# Mutating a nanobody against a short chain dehydrogenase

The target is a short chain dehydrogenase from Bacillaceae.

Target sequence, possibly a single domain: MRKVAIVTGGVSGIGKAICKELVGRHVFVIIADINEHDGRLLEAELNKDTSNARFVELNVIDFENVEHVISNVYEEFQRLDYLFNNAGIAMYGEIYDMTIDN

Starting nanobody, numbered sequentially along the chain: QVQLQESGGGLVQAGGSLRLSCAASGSIISIAWITWYRQAPGKQREWVATMIPGGSTSYASSVEGRFTLSRDNAKNTVYLQMNSLKPEDTAVYYCNLAYRFDSYWGQGTQVTVSS

The two are predicted to dock like this:
């Protein structure tokens, strides 16, 4: 079963690089960012040959938005394997950060 | 397997309107992520509009207020209403549907806006 990751700040330089690395490792990537324009372009780029990514709008300081996005990912994919907290989500007292080499 | 067919493109004068359709071969429209892109010759693909599951819509700033995305679940069809068309709207328009690990593209429909 293909693994699923969320990358917060996934449209920005480091976040974008994390998204591309995960796709190269055959992980399906949820690109979570507030910048929908560039997020949809990155989504299309990563999906040019096969389905690899989905953009979702995420404002990391909006706790309801964060909870809703995570819940909807879990509901659609029936799994969530990694959370790369590049944008610094403050959710329930834990924040996960990972580098591109992870 | 879902098949998509775009239609409704054509030649129109500036200020005119067109309604694009994207017909799906299955009952996926109500649960899918629906996105229109467009691409003019020699240019990068441009995001136009998205409808998320649940029906909320968003638009690129270049088309907001002029284009409206809607769906008809009974007909398994998505519509892009394009009003106040400009020569810069000239492009091939592509419909994309995505659900889980699957993504489906149509072959595109040409829109040409003459000045």
């Amino acid at each position: 079963m293909r693994k699923v990751a969320i990358v917060t700040g996934g449209v920005s330089g480091i976040g974008k690089a994390i998204c591309k690395e995960l796709v190269g490792r055959h992980v399906f990537v949820i690109i979570a960012d507030i910048n929908e324009h560039d997020g949809r372009l990155l989504e299309a780029e990563l999906n040019k040959d096969t389905s690899n990514a989905r953009f979702v709008e995420l404002n990391v300081i909006d706790f309801e938005n964060v909870e809703h996005v995570i819940s909807n990912v879990y509901e659609e994919f029936q799994r969530l394997d990694y959370l790369f907290n590049n944008a610094g989500i403050a959710m329930y007292g834990e924040i996960y950060d990972m580098t591109i080499d992870n | 397997q879902v098949q998509l067919q775009e239609s409704g493109g054509g030649l129109v004068q500036a200020g005119g309107s067109l309604r694009l359709s994207c017909a799906a071969s299955g009952s996926i429209i109500s649960i899918a992520w629906i996105t229109w892109y467009r691409q003019a010759p020699g240019k990068q693909r441009e995001w136009v509009a998205t409808m998320i599951p649940g029906g909320s819509t968003s638009y690129a700033s270049s088309v907001e207020g002029r284009f409206t995305l809607s769906r008809d679940n009974a007909k398994n069809t998505v519509y892009l209403q394009m009003n106040s068309l400009k020569p810069e709207d000239t492009a091939v328009y592509y419909c994309n549907l995505a659900y889980r690990f699957d993504s489906y593209w149509g072959q595109g429909t040409q829109v040409t806006v003459s000045s």

All structures and binding outcomes here are computational predictions, and none has been measured.

## The CDR3 loop

The first candidate has histidine in place of Ser103 in the nanobody's CDR3, and the modelled interface deteriorates sharply. Serine rests against the target's Ser51, where a ring may be too bulky. The mutant cannot be placed reliably, so its contacts are unknown, and the starting design remains the parent.

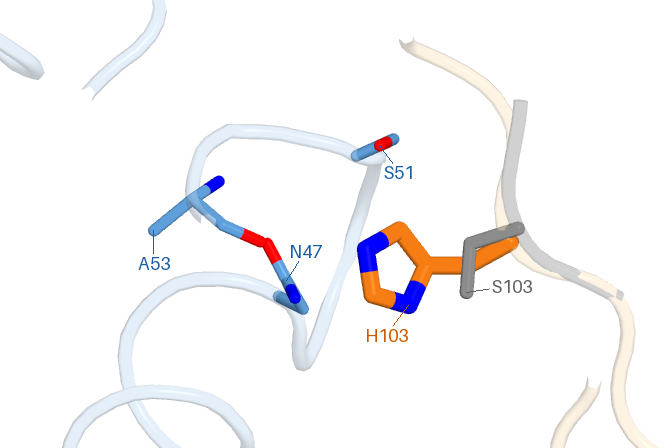
Histidine (orange) in place of Ser103 (gray), overlaid on the parent's pose, with target residues Asn47, Ser51 and Ala53 in blue. Only one of the repeated predictions is pictured each time, with dashes for its possible hydrogen bonds; the text counts only contacts that most of the models share.

Tyrosine in place of Arg100 is also expected to hurt greatly. The arginine's backbone hydrogen-bonds to the target's Arg54 and Glu76, while its side chain bonds to the backbone of Glu76. Tyrosine yields no dependable binding arrangement, perhaps because its rigid ring cannot adapt as arginine can.

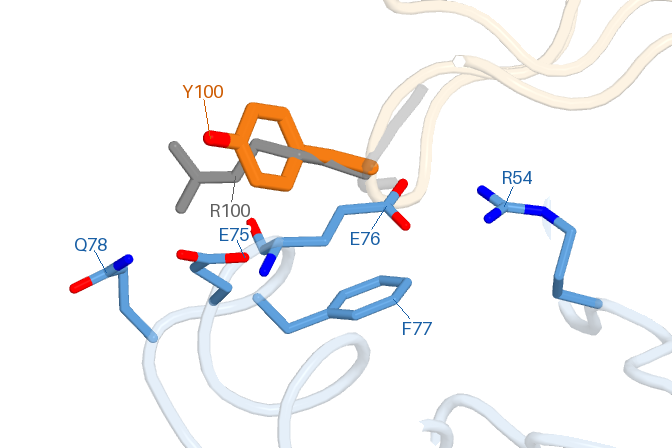
Tyrosine in place of Arg100, overlaid on the parent's pose near target Arg54, Glu76 and Phe77.

With glycine in place of Arg100, the modelled interface improves, and this candidate becomes the parent. The backbone bonds to target Arg54 and Glu76 survive, suggesting that the main chain is what matters here. The gain comes even though the nanobody's Tyr37 loses hydrogen bonds to target Arg40 and Glu43, and its Thr50 loses one to Arg40, so contacts alone do not explain it.

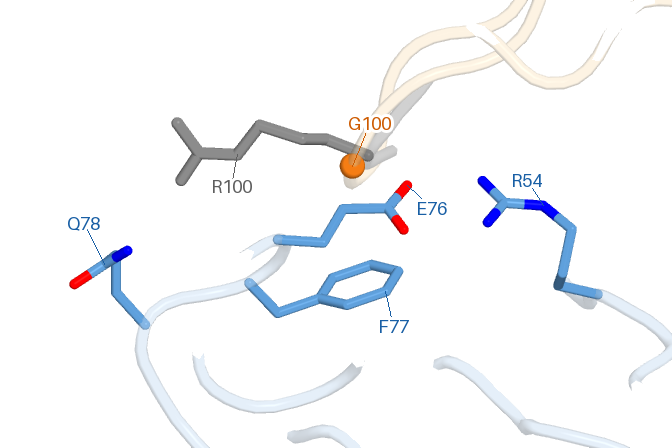
Glycine in place of Arg100, beside target Arg54, Glu76 and Phe77.

Aspartate in place of Gly100 is expected to hurt. The backbone bonds persist, and the nanobody's Tyr37 and Thr50 regain their bonds to target Arg40, but its Trp33 loses a hydrogen bond to target Glu76. A negative charge near that glutamate may be unwelcome.

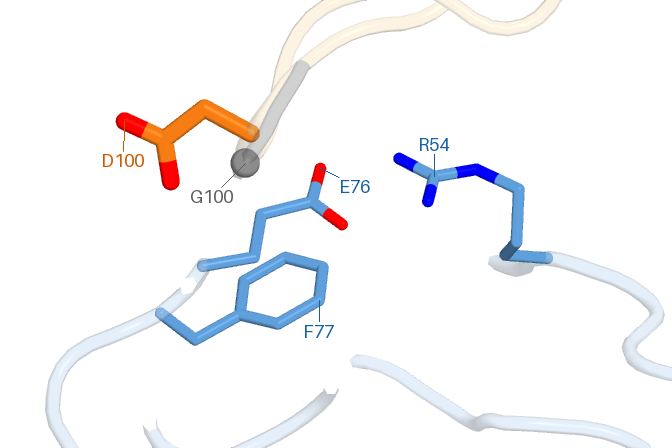
Aspartate in place of Gly100, beside target Arg54, Glu76 and Phe77.

## CDR2 and CDR1

Leucine in place of Ser58, in CDR2, makes the modelled interface deteriorate severely. The serine hydroxyl hydrogen-bonds to Glu36 on a target helix. Leucine's hydrocarbon side chain cannot do the same, which may be why no credible complex emerges.

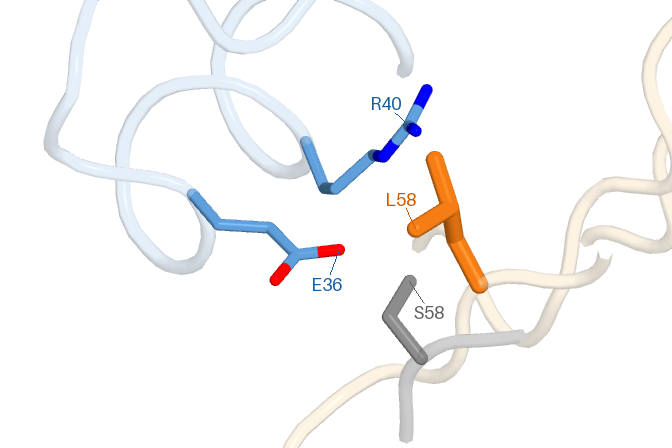
Leucine in place of Ser58, near target Glu36 and Arg40.

Two CDR1 mutations, serine in place of Ala32 and glutamine in place of Trp33, are together expected to help, and both are carried forward. Position 32 has no consistent contact before or after. Tryptophan lies against target Arg54 and Val56 and bonds to Glu76, whereas glutamine, whose amide both donates and accepts hydrogen bonds, engages Arg40 and Glu43 on the helix. The nanobody's Tyr37 and Thr50 also recover their bonds to that helix. The contacts point toward glutamine, but neither mutation is tested alone.

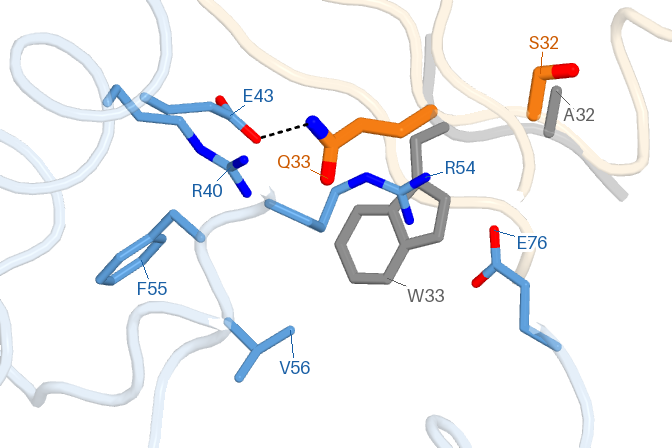
Serine in place of Ala32 and glutamine in place of Trp33, with target Arg40, Glu43, Arg54 and Glu76.

## CDR3 positions 98 to 101

When phenylalanine in place of Tyr99 is paired with leucine in place of Gly100, the modelled interface deteriorates greatly. In the parent, Tyr99 only grazes target Arg54 and Glu76, while the glycine backbone bonds to both. The candidate has no trustworthy placement. Leucine may crowd or restrict that backbone, though the lost tyrosine hydroxyl could also matter.

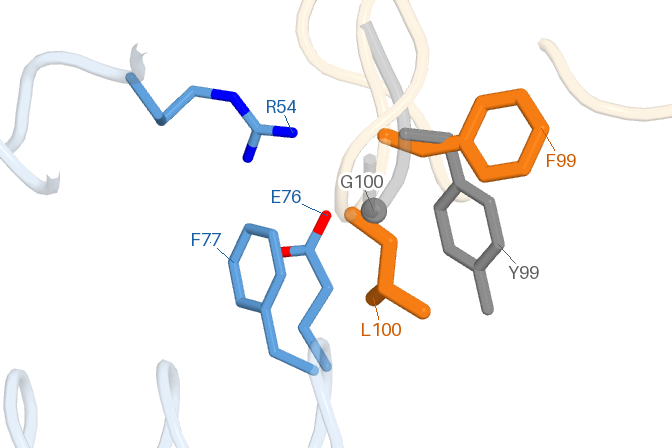
Phenylalanine in place of Tyr99 and leucine in place of Gly100, overlaid on the parent's pose near target Arg54 and Glu76.

Valine in place of Ala98 with lysine in place of Phe101 is expected to hurt badly. Alanine sits against target Arg54, but valine merely brushes Asn47 and Ser51. Phenylalanine nestles among target Arg2, Val4, Phe28 and Phe77, whereas lysine keeps only a backbone bond to Ser51. The nanobody's Gly100 also trades its backbone partners for target Ser51. A positive charge may suit this largely nonpolar patch beside Arg2 poorly, but either mutation could be responsible.

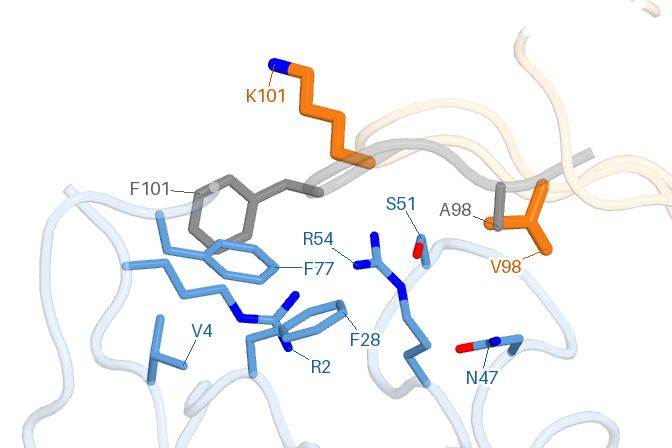
Valine in place of Ala98 and lysine in place of Phe101, with target Arg2, Phe28, Ser51, Arg54 and Phe77.

## Around the target's Glu36 and Arg40

The next candidate carries tyrosine in place of Gln33 and glutamine in place of CDR2's Thr50, and the modelled interface deteriorates steeply. Position 50 still bonds to target Arg40, but the new tyrosine leans on Arg54 instead of bonding to Arg40 and Glu43. The nanobody shifts: its Tyr37 loses its bonds to the helix, and its Trp47 leaves target Glu36. The two larger side chains may not fit the parent's arrangement.

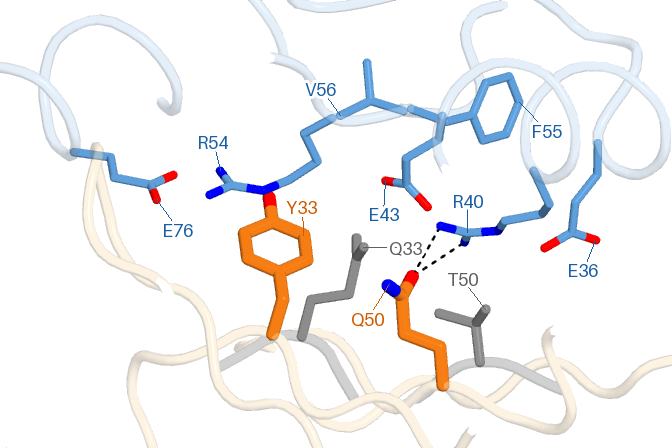
Tyrosine in place of Gln33 and glutamine in place of Thr50, with target Glu36, Arg40, Glu43 and Arg54.

Glycine in place of Ser58, combined with tryptophan in place of Tyr99, is expected to hurt greatly. One mutation removes the hydroxyl that bonds to target Glu36, and the other enlarges a residue with only marginal contact. The predicted complex is too uncertain to show which matters more.

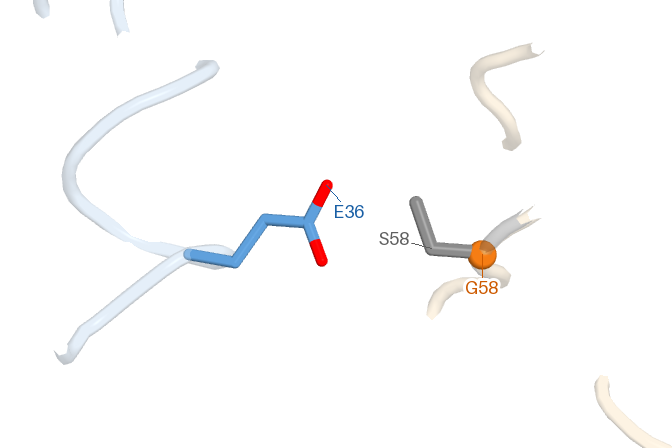
Glycine in place of Ser58, overlaid on the parent's pose beside target Glu36.

With methionine in place of Ser58, the modelled interface again deteriorates severely, leaving no reliable placement. Methionine is more flexible than leucine, yet also fails. Every replacement tried here lacks the hydroxyl, which suggests that the bond to target Glu36 is important.

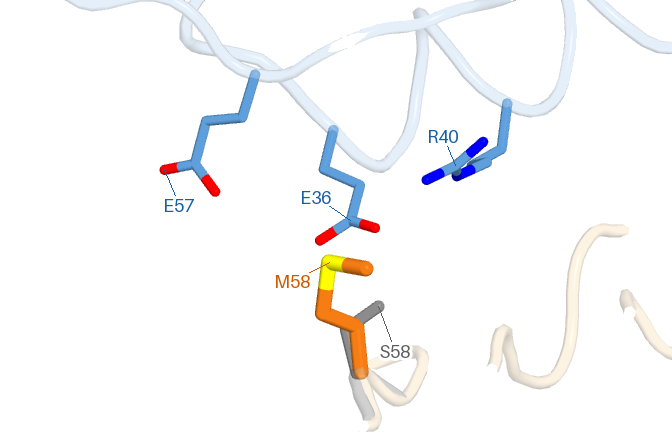
Methionine in place of Ser58, overlaid on the parent's pose near target Glu36, Arg40 and Glu57.

Lysine in place of Thr50 together with arginine in place of CDR3's Asp102 is expected to hurt heavily. Threonine touches and hydrogen-bonds to target Arg40, while the aspartate scarcely reaches target Ser51. Repulsion between lysine and Arg40 is plausible, but the candidate's contacts are unresolved and the two effects cannot be separated.

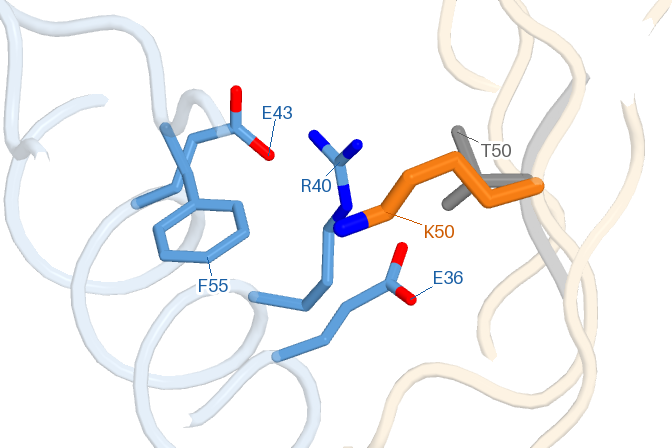
Lysine in place of Thr50, overlaid on the parent's pose near target Glu36, Arg40 and Glu43.

Aspartate in place of Gln33 leaves the modelled interface about as good as before, so the parent keeps glutamine. Hydrogen bonds to target Arg40 and Glu43 give way to salt bridges with Arg40 and Arg54, but the new negative charge lies close to Glu43. Elsewhere, the nanobody's Trp47 gains contact with target Leu41, its Tyr37 loses the bond to Glu43, and its Phe101 parts from Arg2. Gains and costs appear to cancel.

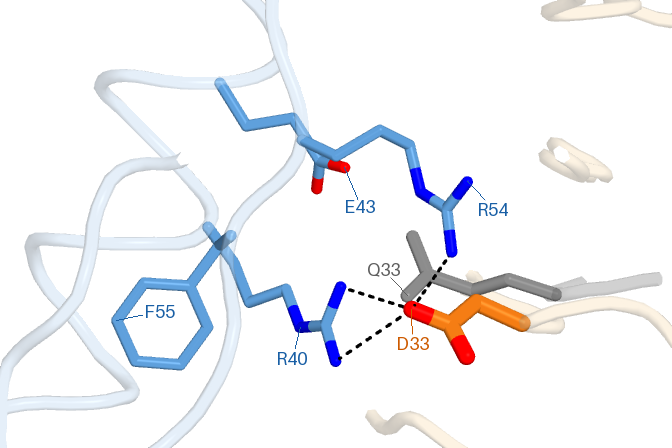
Aspartate in place of Gln33, among target Arg40, Glu43 and Arg54.

Valine in place of Thr50 is expected to hurt a great deal, and no convincing complex is found. Valine has nearly the shape of threonine, with a methyl group where the hydroxyl would be. This close comparison suggests that filling the space is not enough without the hydrogen bond to target Arg40.

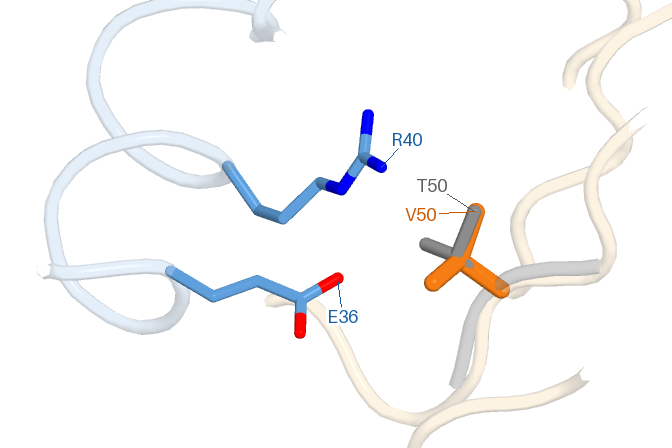
Valine in place of Thr50, overlaid on the parent's pose near target Glu36 and Arg40.

## Around the target's Ser51 and N-terminus

Aspartate in place of Ser103 causes the modelled interface to deteriorate sharply. Serine fits against Ser51 in a target loop, whereas the mutant's position is uncertain. Given the histidine result, this spot may have little tolerance for added bulk or charge.

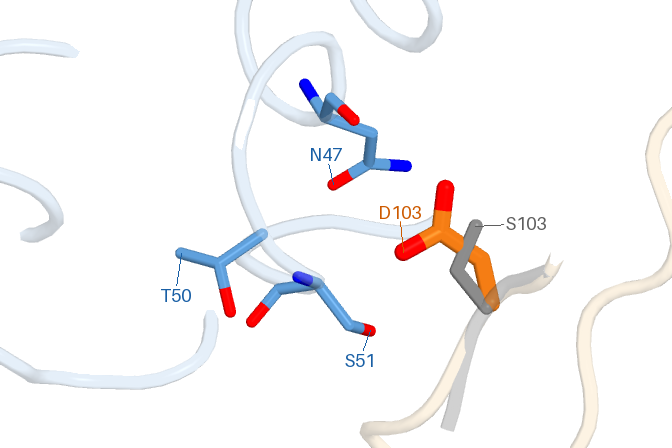
Aspartate in place of Ser103, overlaid on the parent's pose near target Asn47, Thr50 and Ser51.

Glutamine in place of Phe101 is expected to help, and it joins the parent. It retains contact with target Arg2, Phe28 and Phe77 and the backbone bond to Ser51, exchanges Val4 for Met1, and adds hydrogen bonds to the backbone and side chain of Arg2. The nanobody's Ser103 now meets target Ser51 through a backbone hydrogen bond rather than packing. A neutral amide seems able to cover this patch while also satisfying its polar edge.

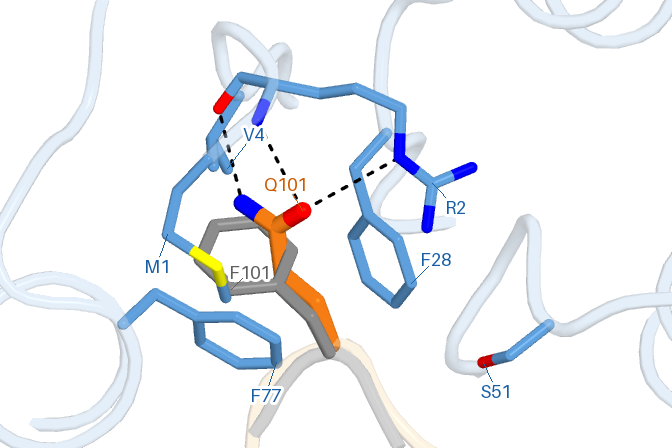
Glutamine in place of Phe101, with target Met1, Arg2, Phe28, Ser51 and Phe77.

With tyrosine in place of Thr50 and leucine in place of Ser103, the modelled interface deteriorates greatly. Tyrosine touches and bonds to target Glu36 as well as Arg40, and leucine lies against target Asn47 and Ser51 without serine's backbone bond. Meanwhile, the nanobody's Tyr37 loses its hold on target Arg40 and Glu43. The larger side chains may win their contacts at the expense of more useful ones.

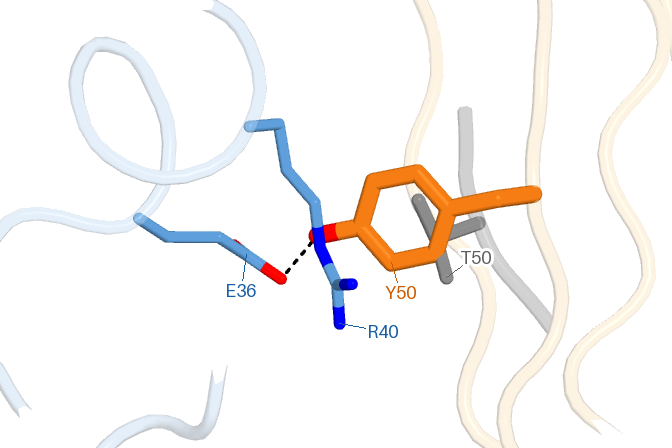
Tyrosine in place of Thr50, beside target Glu36 and Arg40.

## The whole interface

The best design carries serine in place of Ala32, glutamine in place of Trp33, glycine in place of Arg100 and glutamine in place of Phe101. Its interface is confidently modelled and is predicted to be far better than the starting one.

Final sequence: QVQLQESGGGLVQAGGSLRLSCAASGSIISISQITWYRQAPGKQREWVATMIPGGSTSYASSVEGRFTLSRDNAKNTVYLQMNSLKPEDTAVYYCNLAYGQDSYWGQGTQVTVSS

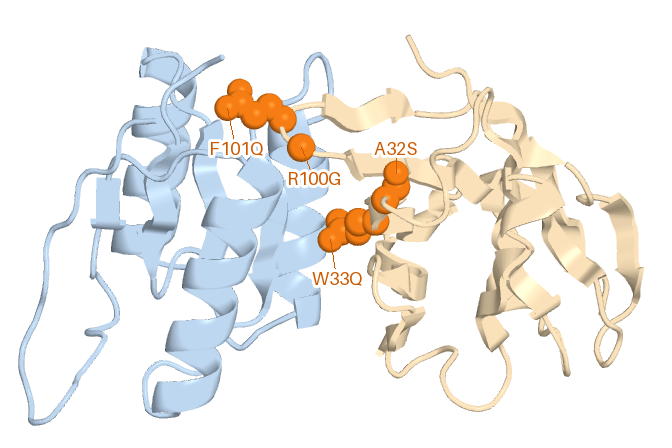
The final complex, with the target pale blue, the nanobody pale orange and the side chains that differ from the start as orange spheres.

Against the target helix bearing Glu36, Arg40 and Glu43, the predictions favor modestly sized polar side chains on the nanobody: serine at 58, threonine at 50 and glutamine at 33, where aspartate does about as well. The nanobody's framework residues Tyr37, Arg45, Trp47 and Trp105, none of them varied, also rest on this helical stretch.

In CDR3, the predictions favor glycine at 100, presenting its backbone to target Arg54 and Glu76, a neutral amide at 101 that both packs and bonds near target Arg2, and a small serine at 103 beside target Ser51. They argue against removing the hydroxyls at nanobody positions 50 and 58, enlarging the residues at 50, 100 or 103, and placing a charge near a like charge without compensating partners.